Scientist: This site on shikimate kinase from Actinomycetota mixes small hydrophobic patches with loops rich in glycine, serine and basic residues. How does a minibinder cover such a surface without burying polar groups unpaired?

The target sequence is: MSKAKLQHVTLVGHMGSGKSTIGPLLGSLMDFGHVDLDVVIANRAGRSIGVIFEEKGEKVFRDLEEQALKSKISSLDPLVISTGGGIVERTSNRKLLKEESLVVWLRADIEALVKRVSRHSLRPLLKGKDPLEVLTQLDEERASLYEDLADIEIDTSNMKPSNVSELLFDSLKSHLGVENE

The 93-residue starting binder is: GRKLLAFDPEPLDPDSAYVAVYIYLDLQGDDELAERLYDFIERYMKEEGKELLPLYAEPFFVDEDSEAIVWALIRREDLPEFRKRVEEFVEEQ

A model of the two together, with the target as the first chain:
């Protein structure tokens, strides 16, 4: 149990917090494979996650998300796993994350998140909506879930991804179960 | 340096016809570079008669030290051409 928990590193947090950017960088530093669950879902479905939401609905997306997490977190080789912001909504996902990985919460001020998503995002929850209102609502619903799960918490508001990944790598070295890789 | 920090293909599995490509950018104060690359890739996919595949951009705006990622799911067979076109596009920015 504790040995397996320290084998995988999972990144959680809101859209725009840097999970997709920092994940591959951290994987390289740790010499771990990297996977992004949204990429896994999109590849398996043959369509973007936005299209899945539109055509099949949120429940079907959450089912696919849960299946993708189960499949990747069961890997015998250590992974850095980037997750979607809603990974924490299902209790089954929270249990797997907590029991089978070291959980990193990438957080940022709402203002930073809005800046990052409002210019360039095709996120399904933001389509046609005010990012400030959506992210504020999501923060009210999810922040305590991220906090309760996290073994490590990093504020990304004023840091570029390469610096975040280096700081996180150093922090992981101070936790048992991450050796020189 | 250069604005293109890395072009990083990650095969999802040996049997997949698709490759996830992660493209890392140093924005160097150009807040719209990631969006322009996103738009370029979207046009490339449509104009080349290729299937419109998943595409994402996520910038981190931290003053002039900002970075971004753009990732795309592309056909494995298209990887050499796609790499060339992306490298040329970013170099011209």

Colleague: We can compare each variant with the parent, the best design so far. All structures and binding effects here are computed, not measured.

Scientist: What does binder swap Pro59→Ile do in strand 3?

Colleague: Predicted affinity falls. Isoleucine gains a backbone hydrogen bond to target Arg116 but gives up proline's packing against Arg116 and His120. Binder Glu58 also loses its hydrogen bond to target Gly18.

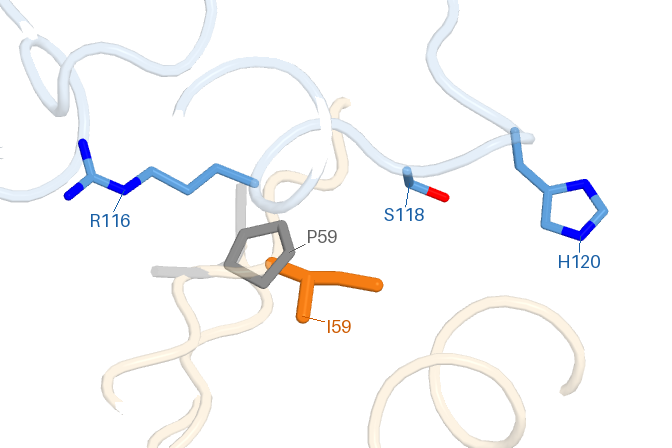
Pro59→Ile, with the old side chain gray, the new one orange, and target Arg116, Ser118 and His120 blue. Throughout, dashed lines are the polar contacts of just the one model drawn; the text counts only contacts that most of the models share.

Scientist: And Tyr22→Val, in strand 2?

Colleague: Predicted binding is about level, so the parent stays. Valine still reaches target Pro24, suggesting that this contact needs no ring.

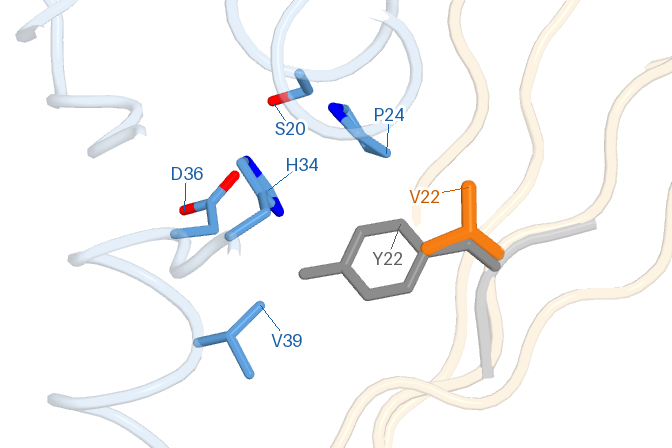
Tyr22→Val beside target Ser20, Pro24 and His34.

Scientist: What about Tyr38→Leu/Glu58→Ser/Phe60→Gln/Asp65→Tyr?

Colleague: A large predicted loss, with no reliable placement of the binder. In the parent, Tyr38 meets target Leu122, while Glu58 and Phe60 cover the target's Gly16 to Gly18 loop. Disturbing that cover may matter, but the swaps are confounded.

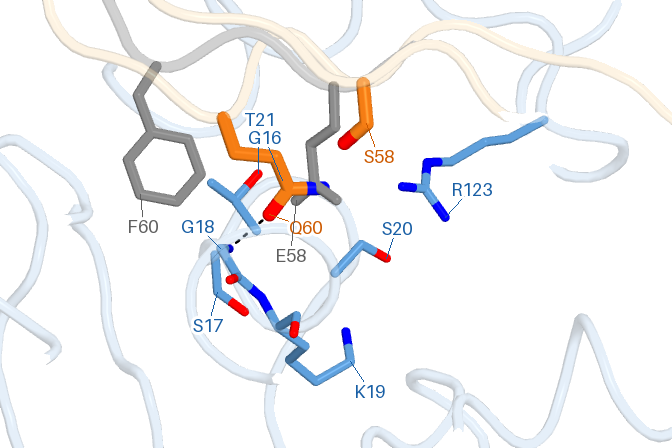
Phe60→Gln/Glu58→Ser near target Gly16, Ser17 and Gly18.

Scientist: Suppose strand 3 takes only Phe60→Leu.

Colleague: It underperforms in silico. Leucine keeps target Gly18, Arg116 and Pro161, exchanging Ser17 for Thr21. A flat ring probably fits this glycine-rich surface better than a branched chain.

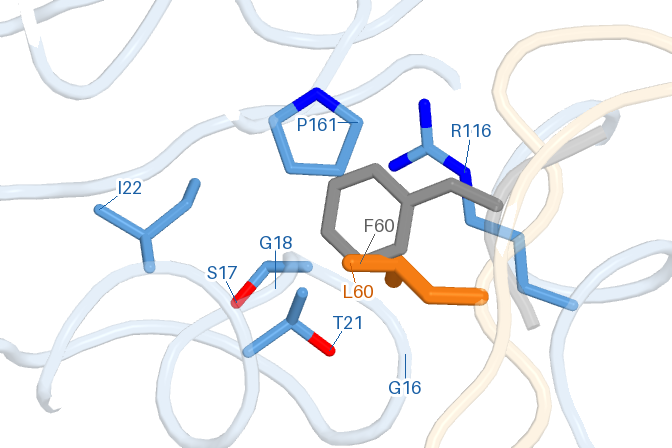
Phe60→Leu among target Gly18, Thr21, Arg116 and Pro161.

Scientist: And Phe61→Ser, in the following loop?

Colleague: The modelled interface deteriorates. Phenylalanine rests against target Lys115 and Arg119, presumably along their hydrocarbon stems, whereas little serine only grazes Arg116.

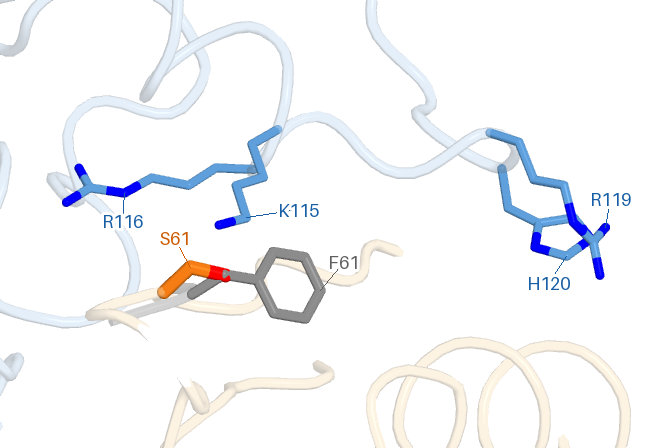
Phe61→Ser near target Lys115, Arg116 and Arg119.

Scientist: How does its neighbour Val62→Asp fare?

Colleague: It is predicted to impair binding. Valine lies against target Asn158 and Met159; with aspartate, the binding arrangement becomes uncertain. Stripping water from a carboxylate may be too costly there.

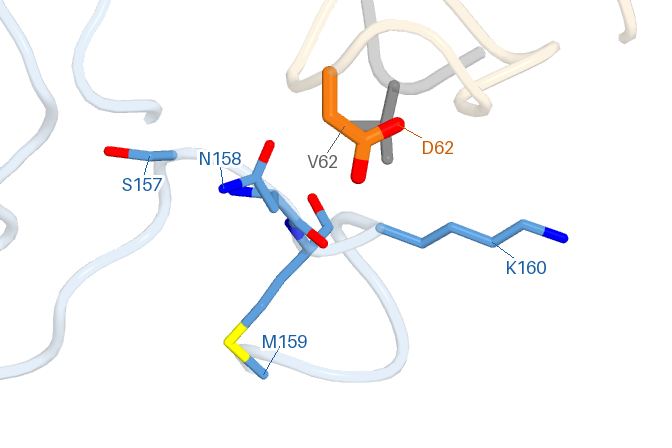
Val62→Asp beside target Asn158 and Met159.

Scientist: What comes of Glu32→Gln/Pro59→Ala/Val62→Ala/Leu73→Phe?

Colleague: A predicted loss. The alanines scarcely reach target Arg116, Asn158 and Met159, and binder position 73 shifts from target Asn43 to Val39. Binder position 32 has no lasting contact either way. Thinner packing is plausible, though no swap is isolated.

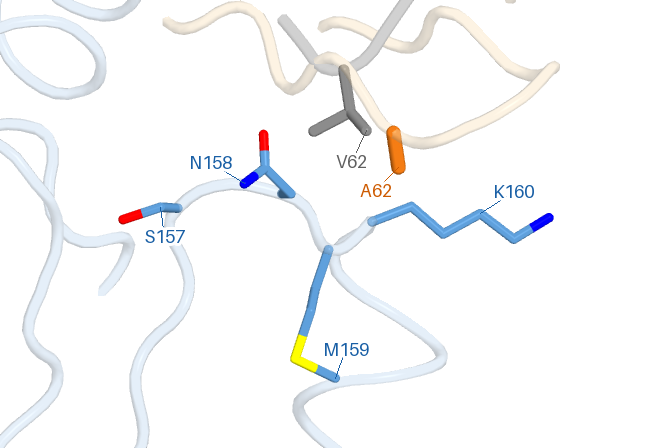
Val62→Ala beside target Asn158 and Met159.

Scientist: And Phe60→Glu?

Colleague: Predicted affinity falls sharply, and the binder finds no dependable orientation. Despite nearby target Arg116, an acid apparently cannot replace the ring's packing against Gly18 and Pro161.

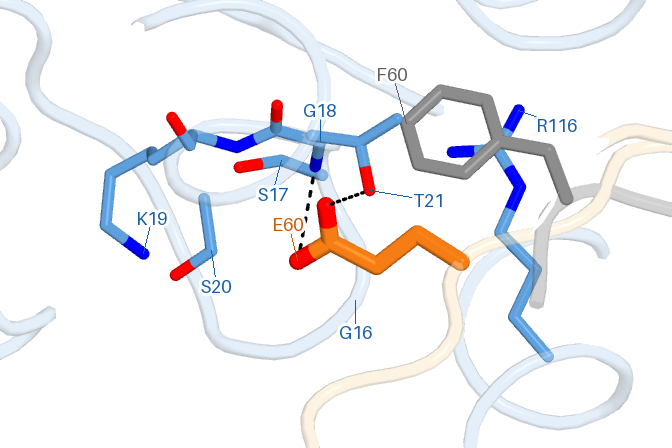
Phe60→Glu near target Ser17, Gly18 and Arg116.

Scientist: What about Pro54→His, in strand 3?

Colleague: A large predicted gain, making this the parent. Proline contacts target Ala42 and Ser48, while histidine merely brushes Ile49. However, binder Leu53 now meets target Gly46 and Arg47, and binder Leu73 reaches target Val39. Removing proline's backbone constraint may let the strand settle.

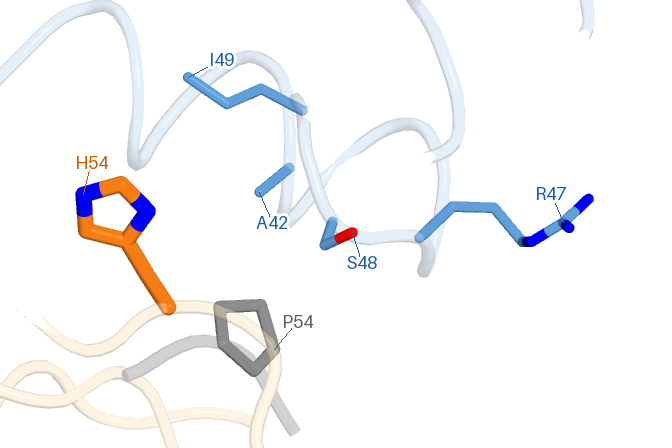
Pro54→His near target Ala42, Ser48 and Ile49.

Scientist: On that parent, what does Tyr38→Phe do in helix 1?

Colleague: Predicted affinity holds steady, and tyrosine stays. Both rings lean on target His120, so the hydroxyl looks dispensable.

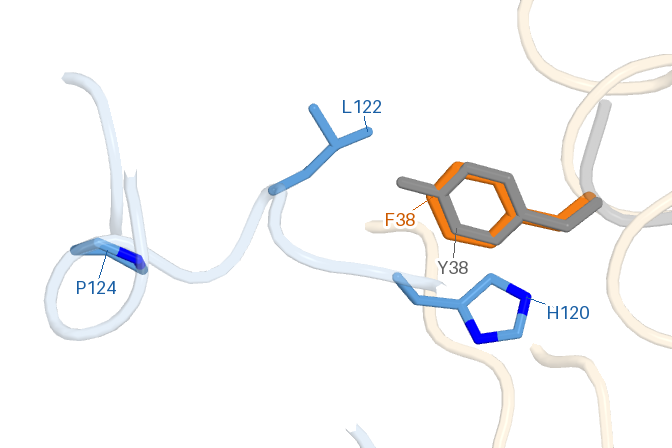
Tyr38→Phe beside target His120 and Leu122.

Scientist: And Pro59→Gln?

Colleague: It roughly ties in silico and is not kept. Glutamine retains packing against target Arg116 and adds a backbone hydrogen bond to it. Binder Ala57 and Glu35 also gain bonds to target Ser118 and Arg119, respectively. The contacts don't explain the lack of benefit.

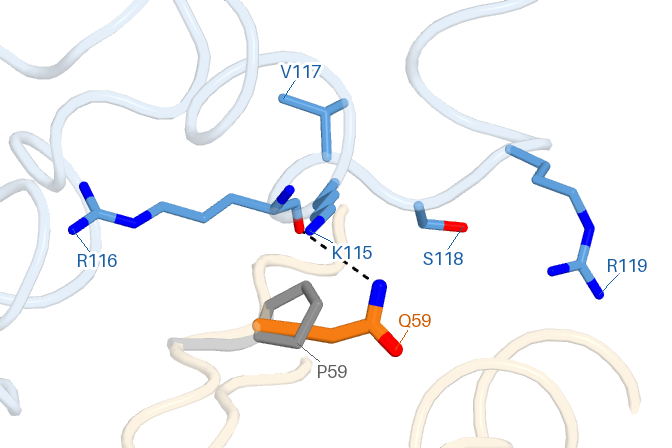
Pro59→Gln near target Arg116, Ser118 and Arg119.

Scientist: What happens with Tyr38→Ser?

Colleague: Predicted binding is essentially unchanged, so the parent stands. Serine loses the contact with target His120, which suggests that even the ring contributes little.

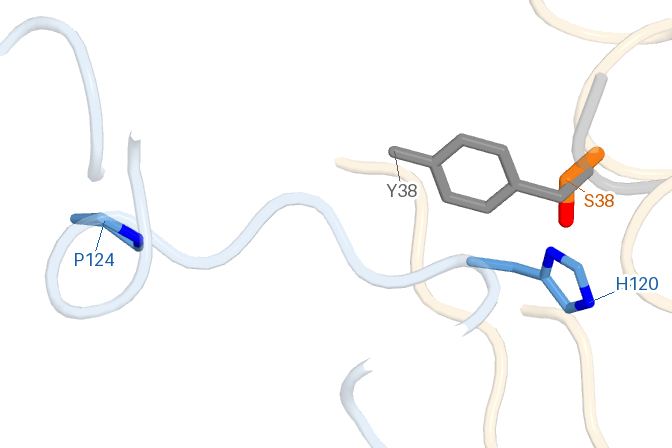
Tyr38→Ser near target His120 and Pro124.

Scientist: And the loop swap Asp65→Tyr alone?

Colleague: It underperforms in silico. Aspartate sits at the fringe of target Lys160, while tyrosine finds no stable partner. Losing a longer-range charge attraction could be responsible.

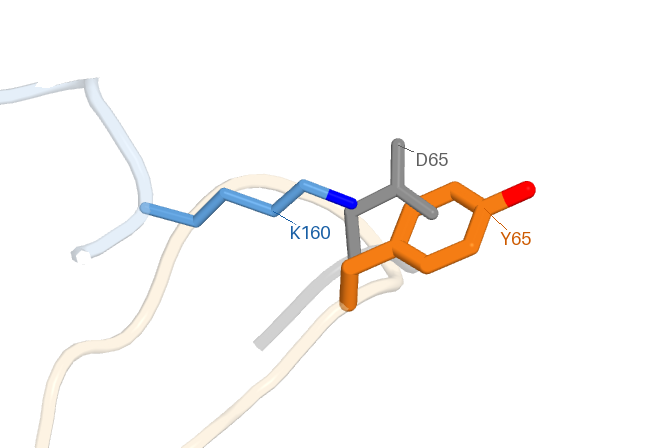
Asp65→Tyr near target Lys160.

Scientist: How about Asp31→Ile/Asp65→Leu/Glu67→Asp/Ile69→Glu?

Colleague: The modelled interface deteriorates severely. In strand 4, the shorter Asp67 keeps target Pro161 but loses Lys160, while Glu69 hydrogen-bonds to the backbone of target Thr21, where isoleucine simply packs. Binder Ile31 stays unengaged and Leu65 only skims target Lys160. Less charge pairing with that lysine and a partly buried Glu69 are both possible causes.

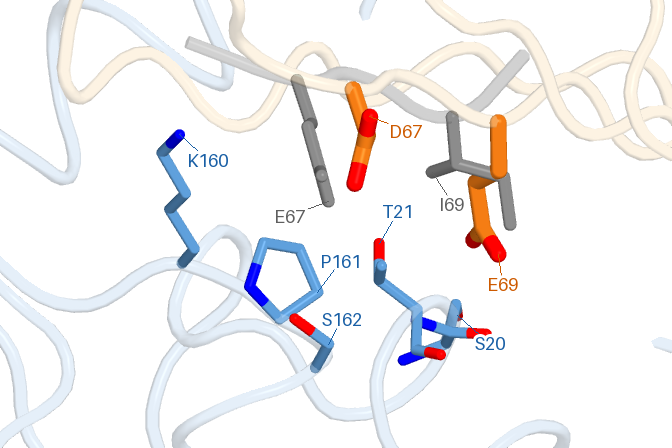
Ile69→Glu/Glu67→Asp near target Thr21, Lys160 and Pro161.

Scientist: And Leu12→Ile/Tyr38→His/Pro59→Tyr/Phe61→Glu?

Colleague: Predicted affinity falls. Loop residue Ile12 adds target Val40, but binder His38 leaves target His120, binder Tyr59 moves from target Arg116 to Arg119, and binder Glu61 loses target Lys115. That last change echoes Phe61→Ser, without proving it the cause.

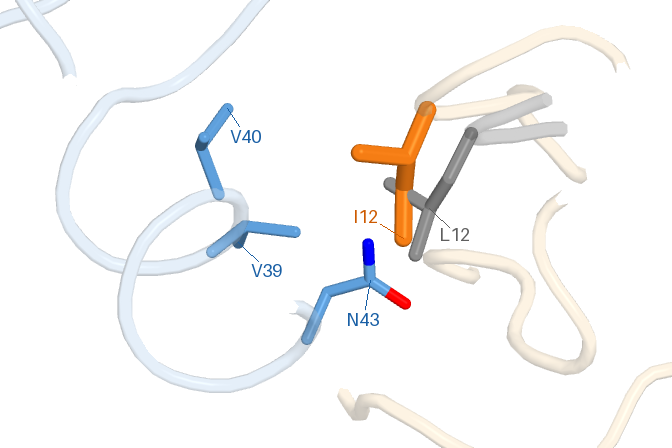
Leu12→Ile beside target Val39, Val40 and Asn43.

Scientist: What does Tyr24→Ile do in strand 2?

Colleague: It is predicted to improve binding and becomes the parent. Isoleucine loses tyrosine's hydrogen bond to the target's Thr21 backbone and hardly reaches Leu25, while binder Trp71 shifts from target Val39 to Pro24. Repacking may help, but the local contacts don't explain the gain.

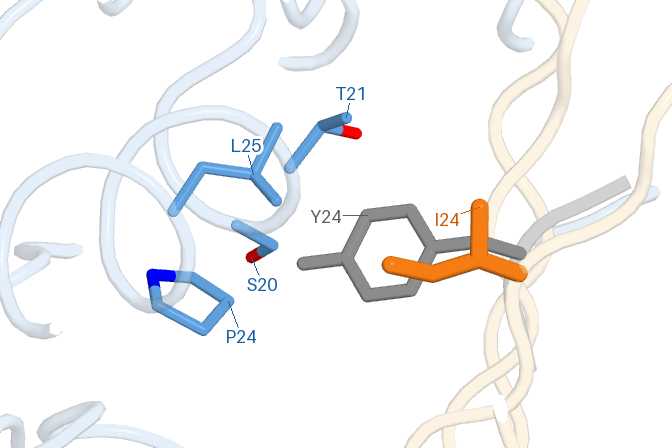
Tyr24→Ile near target Thr21, Pro24 and Leu25.

Scientist: And Leu12→Val/Ile24→Tyr/Pro59→Thr/Ile69→Ala?

Colleague: It outperforms the parent in silico and is kept. Val12 extends from target Asn43 to Val39 and Val40, and its backbone bonds to target Lys72. Restored Tyr24 regains its bond to target Thr21, which binder Ala69 still touches. Thr59 trades packing for a backbone bond to target Arg116, and binder Asp13 gains a salt bridge to target Arg44. No single swap can take the credit.

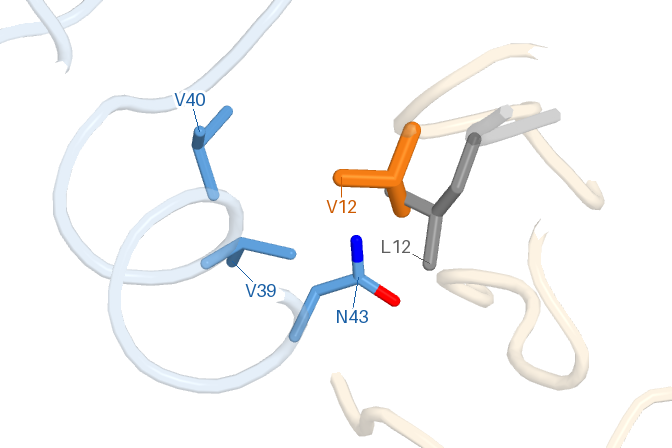
Leu12→Val beside target Val39, Val40 and Asn43.

Scientist: Which design ranks highest overall?

Colleague: That one, with a confidently modelled interface and a large predicted gain over the start. Its net changes are Leu12→Val/Pro54→His/Pro59→Thr/Ile69→Ala.

Its sequence is: GRKLLAFDPEPVDPDSAYVAVYIYLDLQGDDELAERLYDFIERYMKEEGKELLHLYAETFFVDEDSEAAVWALIRREDLPEFRKRVEEFVEEQ

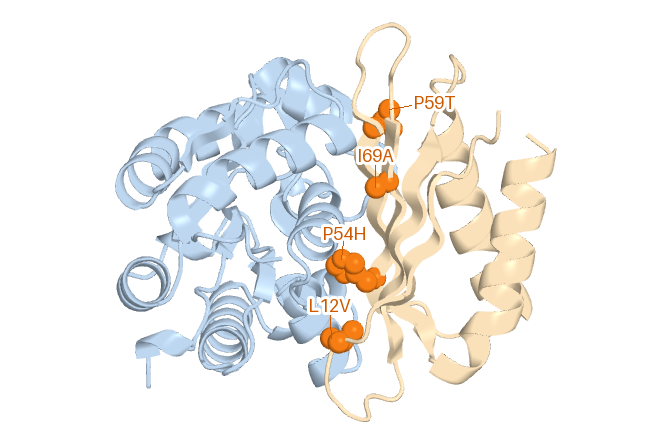
The final complex, with the target pale blue, the binder pale orange and side chains differing from the start as orange spheres.

Scientist: So what does this target want from a binder?

Colleague: The predictions favor a hydrophobic run on the binder: aromatic Phe60 against target Gly18, Arg116 and Pro161, Phe61 against target Lys115, and Val62 against target Met159. They favor acids around it, with binder Asp65 and Glu67 near target Lys160. In the best design, binder Glu58 also pairs with target Arg123, and Val12 covers the target's Val39 and Val40 patch.

At binder position 54, histidine is strongly preferred to proline. Positions 22 and 38 tolerate smaller side chains, while 24 and 59 seem to depend on context. Val12, Thr59 and Ala69 are supported only as a group, alongside Tyr24.

The predictions argue against acids at binder positions 60 to 62, against giving up either phenylalanine there, and against tyrosine at 65. An added hydrogen bond alone is no sign of higher predicted affinity, especially when it costs packing.